# Reading a minibinder's interface with a TIGR02646 family protein

The target is a TIGR02646 family protein from Sphingobacteriales, possibly a single domain of it.

Target sequence: MIFVERTAKPQVLYRNEMSWTAAIVAAKKNFDNNSSENNKRALDKAIKKYGNNEIKQVLIKMFHGKCAFCESYIENVDYGDIEHFKPKSKFPELAVTWSNLLLSCKKCNGAGQKGDNWPEPSEGGPLINPCEENPEDFFEFEFDEKTLMSIVIPINERGNASEKIYGLNKHTLLIDRKNMFRCW

Starting design: SELKRRIRKAFRLAVQGKDPKEIIELMEEIKNDPEAPPNNFPLQRIYQLASEFMSEKERKRLKKILNEIQ

In silico complex, binder last:
């Protein structure tokens, strides 16, 4: 995980972010008042606006086609690779907010990894956003030249929670980092 | 430093899911080092990772060692 400078929002969000957010908030209010299947579908439809192709293309450029968390190259970016830093299940009002959108591979955002985990400060929250904070303030990087393995070592409470929740040392990532040895 | 080397080795073994006996030995050596680490968050994470493959007896021993370091 390395620092990534956030670029200007896509034109589609410049035009629509406020109106799309208002629609999501209204649909959330309706669903909270009446948890019907129709109100759930309306909320999900409003949220899905984040799956816009222009948003995806700007994220690909901003992250150079790499995952925000593990830095692995994402060969064929799809809408499932658009990550909500603050999860849309808990923060639906941020579902189309530009500063809340990242590019993430399916290994990092898949079931059993980040998901909708949002730790409280007492649990080591908030999670680290590589567009807002320097990951070097939270992690040390160790490379073992003998085994060709790289390990992310947390150095404070926030680094500890993010290492765990993002799965920065999961077995699949350790293998991928070993194969990318020349890039480290 | 030797203390930092032991912490990094224990962390690596815990990530790899290897050698619960050696992890416990490294943590005992860290506990007995008069220079307590200023940040112990790798140690907390070592316990969490190792708990996934250690026996209940080993987990209890490791937790006791961690508490004595803090």
């Amino acid at each position: 995980m390395i620092f990534v400078e956030r670029t200007a929002k896509p034109q589609v969000l410049y035009r629509n972010e406020m109106s799309w957010t208002a629609a999501i908030v209204a649909a959330k209010k309706n669903f909270d008042n009446n948890s019907s299947e129709n109100n759930k579908r309306a909320l999900d439809k409003a949220i899905k606006k984040y799956g816009n192709n222009e948003i995806k293309q700007v994220l690909i450029k901003m992250f150079h086609g790499k995952c925000a968390f593990c830095e692995s190259y994402i060969e064929n970016v799809d809408y499932g690779d658009i990550e909500h830093f603050k999860p849309k299940s808990k923060f639906p009002e941020l579902a189309v907010t530009w500063s809340n959108l990242l590019l993430s591979c399916k290994k990092c955002n898949g079931a059993g990894q980040k998901g909708d985990n949002w730790p409280e400060p007492s649990e080591g929250g908030p999670l680290i956003n590589p567009c807002e904070e320097n990951p070097e303030d939270f992690f040390e990087f160790e490379f073992d030249e003998k085994t060709l393995m790289s390990i992310v070592i947390p150095i404070n409470e926030r680094g500890n929670a993010s290492e765990k929740i993002y799965g920065l040392n999961k077995h699949t990532l350790l293998i991928d980092r070993k194969n990318m040895f020349r890039c480290w | 430093s030797e203390l930092k080397r032991r912490i990094r080795k224990a962390f690596r073994l815990a990530v790899q899911g290897k050698d619960p006996k050696e992890i416990i030995e490294l943590m005992e050596e860290i506990k007995n080092d008069p220079e307590a680490p200023p940040n112990n968050f790798p140690l907390q994470r070592i316990y969490q990772l190792a708990s996934e493959f250690m026996s209940e007896k080993e987990r209890k021993r490791l937790k006791k060692i961690l508490n004595e370091i803090q």

This 70-residue minibinder docks through helices 1 and 3. On helix 1, K4, R8 and R12 form salt bridges with an acidic target strand bearing E140, E142 and D144, while F11 lies against target I151, I153 and P154. On helix 3, F41 covers the target's I155–N160 stretch and R45 pairs with target E163.

All structures and binding outcomes here are computed estimates, and none has been measured. Each candidate is compared with the baseline, the best design up to that point.

## Helix 1 and the target strands

What happens when K4→E and F11→E are made together in helix 1? The candidate ranks far worse, and no reliable pose emerges. K4 pairs with target E140 in the baseline, so glutamate would probably turn attraction into repulsion. At position 11 it would put a charge against nonpolar target I151, I153 and P154. Either edit could be responsible.

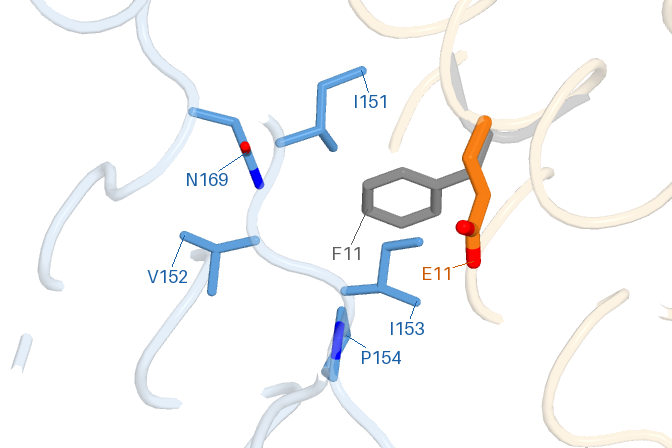
F11→E is overlaid on the earlier pose near target I151, I153 and P154, with the old side chain gray, the new one orange and target residues blue. Here and below, any dashes link polar atoms that lie close in one sampled model; some don't hold up in repeat predictions, and the text doesn't count them.

How does V15→A, farther along helix 1, compare? It is expected to reduce affinity. Valine rests on target N169 and L174, and alanine may be too short to fill that space, though its placement is uncertain.

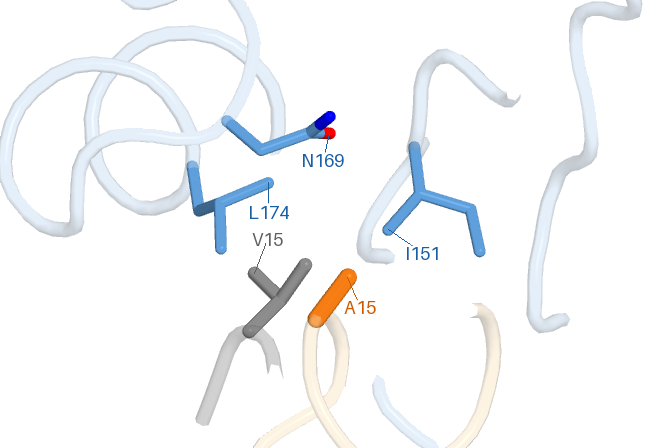
V15→A is shown with target I151, N169 and L174.

## Helix 3 and the target's loop and helix

What follows from P42→F with Q48→W in helix 3? The pair brings a predicted loss. P42 sits against target I153, while Q48 only grazes target N160 and K164. Two bulky rings may crowd the interface, but without a dependable pose neither can be singled out.

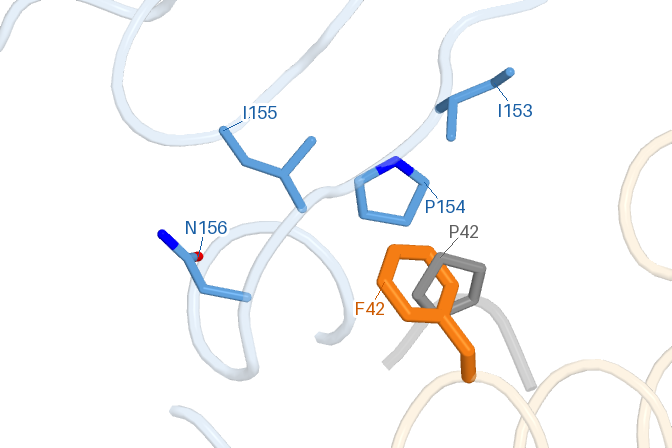
P42→F is shown with target I153, P154, I155 and N156.

And F41→W with its neighbor P42→I? This candidate ranks better and becomes the baseline. Tryptophan keeps phenylalanine's contacts with target I155, N156, E157 and N160, reaches target P154, and makes a hydrogen bond involving backbone with N160. Position 42 shifts from target I153 to P154, and binder Q16 gains a hydrogen bond to target D144. Fuller coverage of the loop is a plausible reason, though the edits cannot be credited separately.

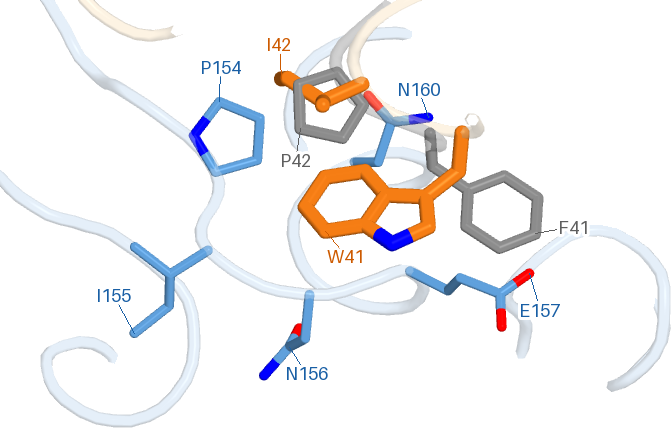
F41→W and P42→I are shown by target P154–E157 and N160, with the old binder overlaid on the new pose.

Suppose N39→R accompanies the reversal W41→F? A large loss is predicted, with no trustworthy pose. Phenylalanine presumably gives up tryptophan's extra reach, and arginine replaces a residue that only brushes target E157. Since the starting design docks with F41, the smaller ring may not be the whole explanation.

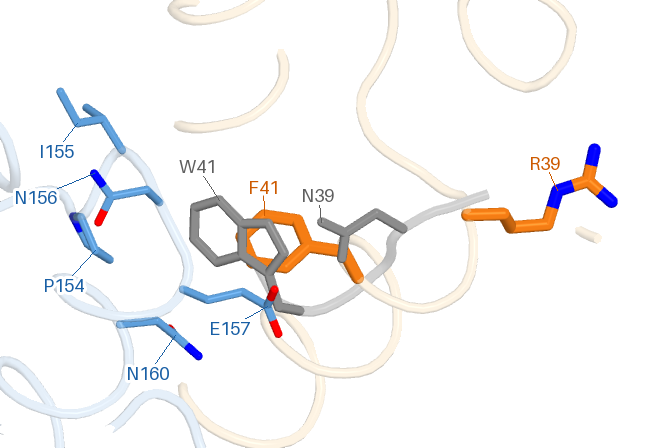
W41→F and N39→R are overlaid on the earlier pose by target P154–E157 and N160.

## Charges around the interface

Does R5→E, a charge reversal in helix 1, change anything? The ranking stays about the same, and the baseline is kept. Neither side chain makes lasting contact with the target, which probably explains the indifference.

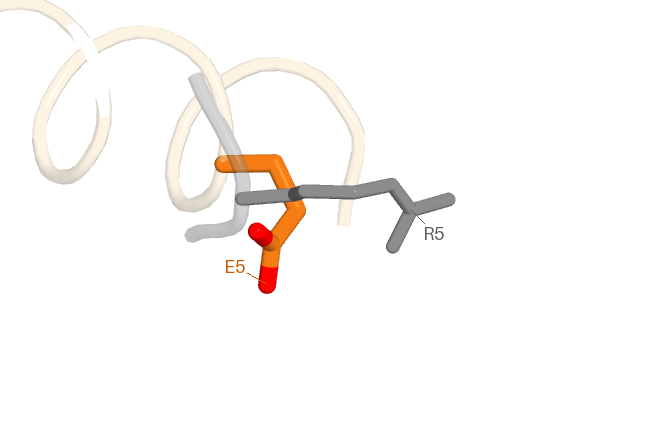
R5→E is shown with no target residue close enough to draw.

What about Q48→E in helix 3? It is expected to enhance affinity and is carried forward. Glutamine merely skims target K164, whereas the similarly sized glutamate forms a salt bridge with it. That pairing seems to outweigh the loss of binder W41's hydrogen bond to target N160.

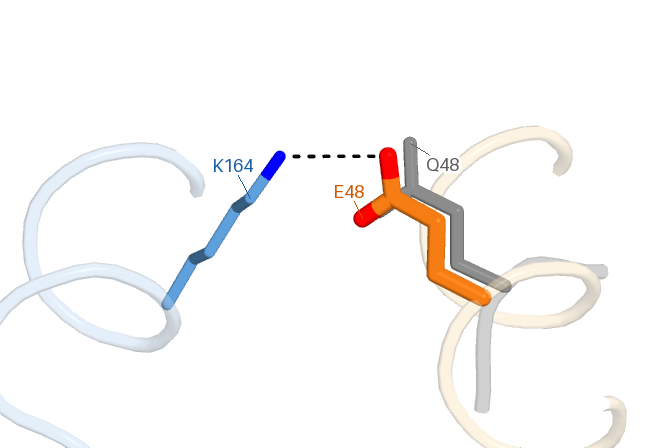
Q48→E is shown with target K164.

How does the same charge fare with W41→E? The candidate ranks far worse. Tryptophan's broad packing along the target's P154–N160 stretch disappears, and the new carboxylate sits close to target E157. Binder I42 also leaves target P154. Lost packing and charge repulsion probably both contribute.

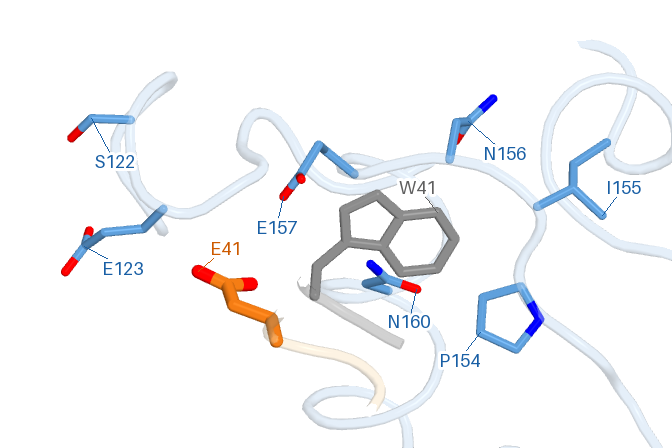
W41→E is shown with target residues including P154, I155, E157 and N160.

## Positions on both binding helices

What comes of R8→Y in helix 1 plus R45→L in helix 3? Predicted affinity falls sharply, and the docking becomes uncertain. In the baseline, R8 bridges to target E140 and E142, and R45 to target E163. Neither replacement can form a salt bridge, a likely cause, though the share of each is unknown.

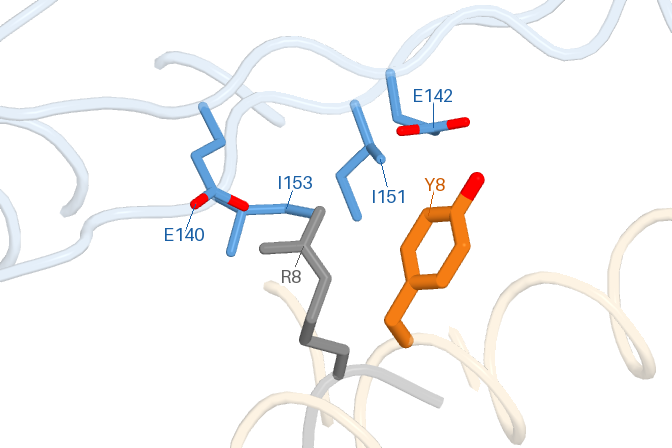
R8→Y is shown with target E140, E142, I151 and I153.

How does F11→H with R45→V perform? The result is a large predicted loss, without a reliable pose. Histidine offers a smaller, more polar ring to target I151, I153 and P154, while valine lacks the length and charge to pair with target E163. Either change, or both, may be costly.

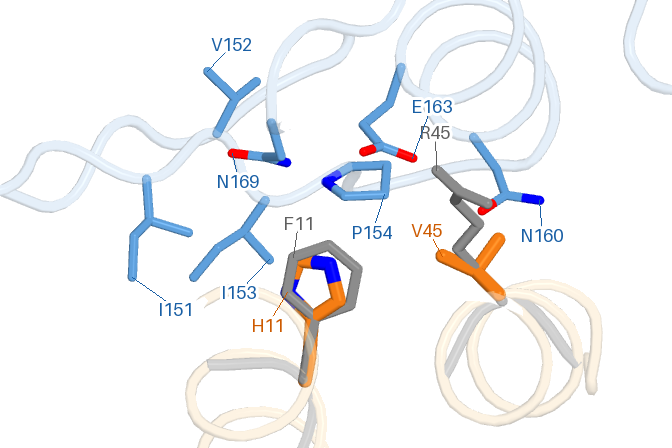
F11→H and R45→V are overlaid on the earlier pose near target I151, I153, P154, N160 and E163.

Where does E48→N rank? It ranks worse than the baseline. The short, neutral asparagine loses the salt bridge to target K164 and finds no stable partner, and binder I42 slips off target P154. Together with the glutamine comparison, this suggests that polarity alone does not match a negative charge here.

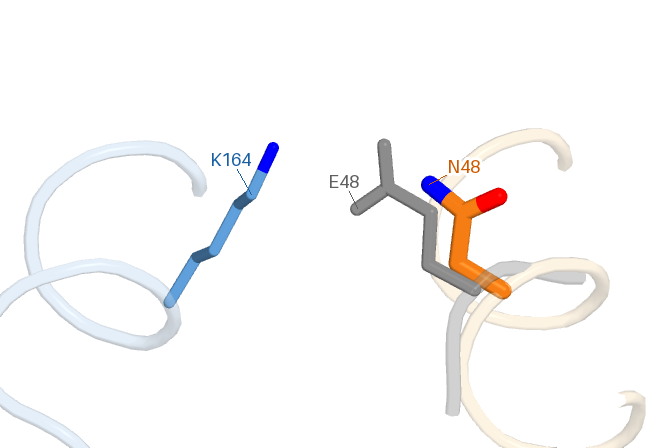
E48→N is shown with target K164.

What if F11→A is combined with E48→R? This is expected to reduce affinity greatly, and no convincing pose is found. Alanine removes the ring lying on target I151, I153 and P154, and arginine would bring a like charge toward target K164. The effects cannot be separated.

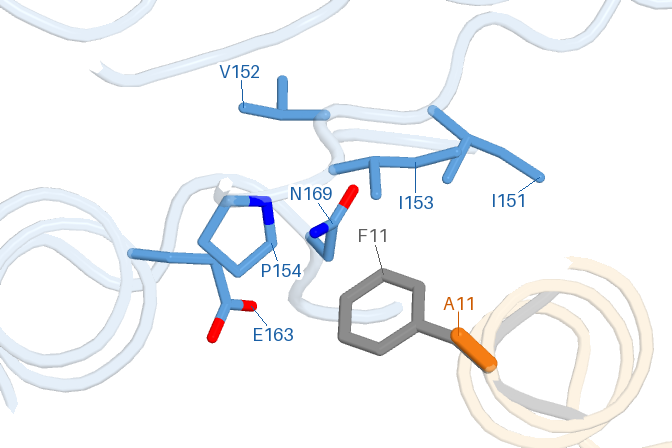
F11→A is overlaid on the earlier pose near target I151, I153 and P154.

## The end of helix 1

What is the effect of V15→P with K18→E in the adjoining loop? The pair ranks far worse. Proline keeps target L174 and gains a hydrogen bond involving backbone with target H171, but loses valine's contacts with target I151 and N169. Binder F11 and Q16 also leave I151, perhaps because proline distorts the helix. Position 18 gives up only a faint touch on target T147, yet cannot be ruled out.

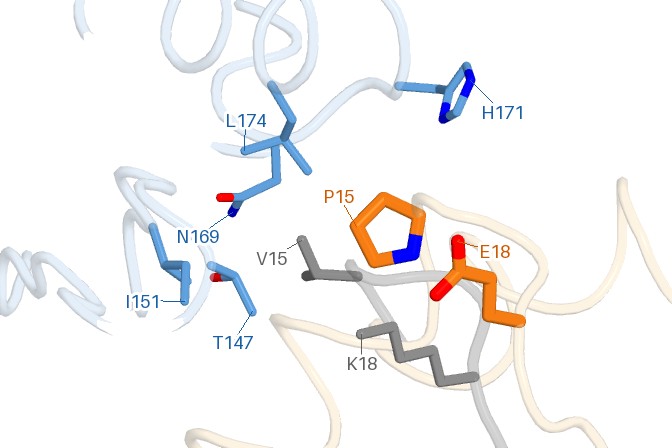
V15→P and K18→E are shown with target T147, I151, N169, H171 and L174.

And V15→Y on its own? Here the prediction is a large loss. Tyrosine keeps target I151 and N169 and adds a hydrogen bond to target E163, but leaves L174. Binder F11 and Q16 lose target I151, and I42 loses target P154. The ring seems to displace its neighbors, suggesting that valine suits this site by filling it without disturbing them.

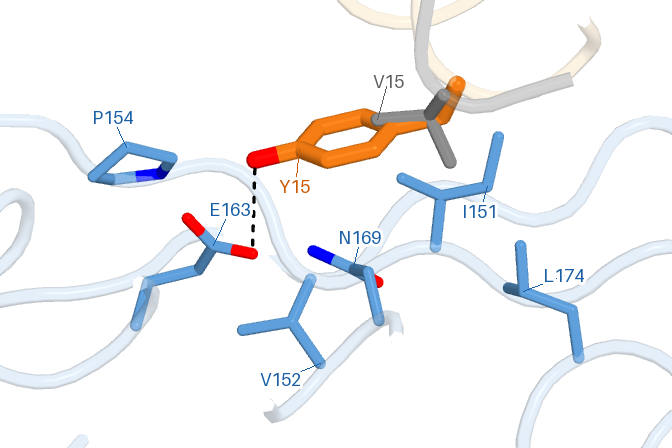
V15→Y is shown with target residues including I151, E163, N169 and L174.

## The start of helix 3

How do P38→K and N39→F fare together? They yield a predicted gain and are kept. Neither position holds a steady target contact before or after, so direct contacts do not explain the result. Elsewhere, binder F11 reaches target E163 and W41 regains its hydrogen bond to target N160, hinting at an indirect adjustment.

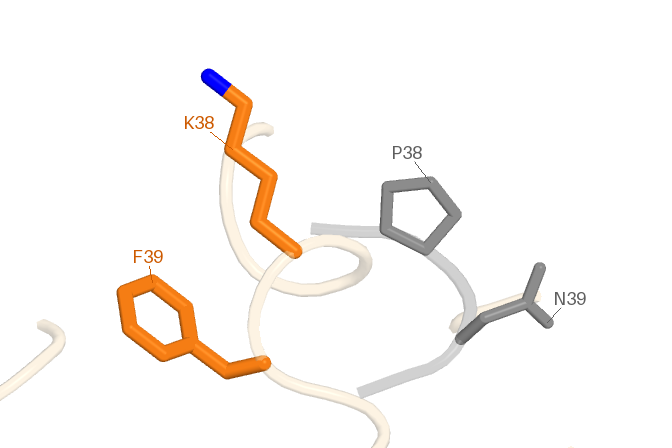
P38→K and N39→F are shown with the old binder overlaid on the new pose and no target residue near enough to draw.

## What the target favors

The best design carries P38→K, N39→F, F41→W, P42→I and Q48→E. It ranks far better than the start, and its interface is predicted with confidence.

Best design: SELKRRIRKAFRLAVQGKDPKEIIELMEEIKNDPEAPKFNWILQRIYELASEFMSEKERKRLKKILNEIQ

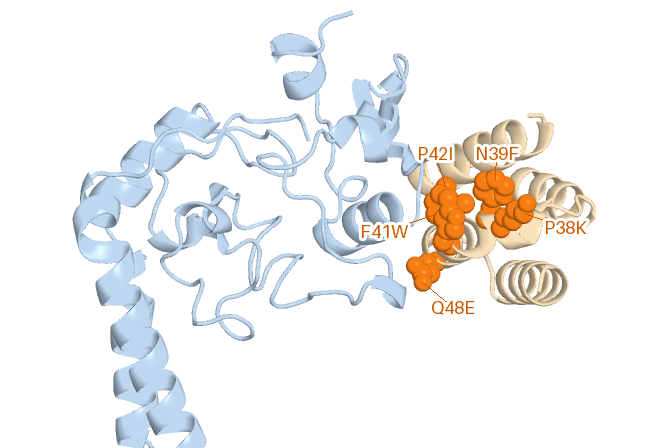
The whole final complex shows the target in pale blue, the binder in pale orange and the side chains changed from the start as orange spheres.

The predictions favor a nonpolar center flanked by complementary charges. On the binder, that means compact valine at 15 against target I151 and N169, and tryptophan at 41 along the target's P154–N160 stretch, with I42 beside it. Phenylalanine at 11 over target I153 and P154 also appears important, although it is only ever edited alongside another position.

Around this center, the favored design keeps arginines at 8 and 12 facing the target's acidic strand, Q16 bonded to target D144, arginine at 45 facing target E163, and glutamate at 48 facing target K164. The predictions argue against an acid at 41, shrinking or greatly enlarging residue 15, losing the negative charge at 48, and removing R8 and R45 together.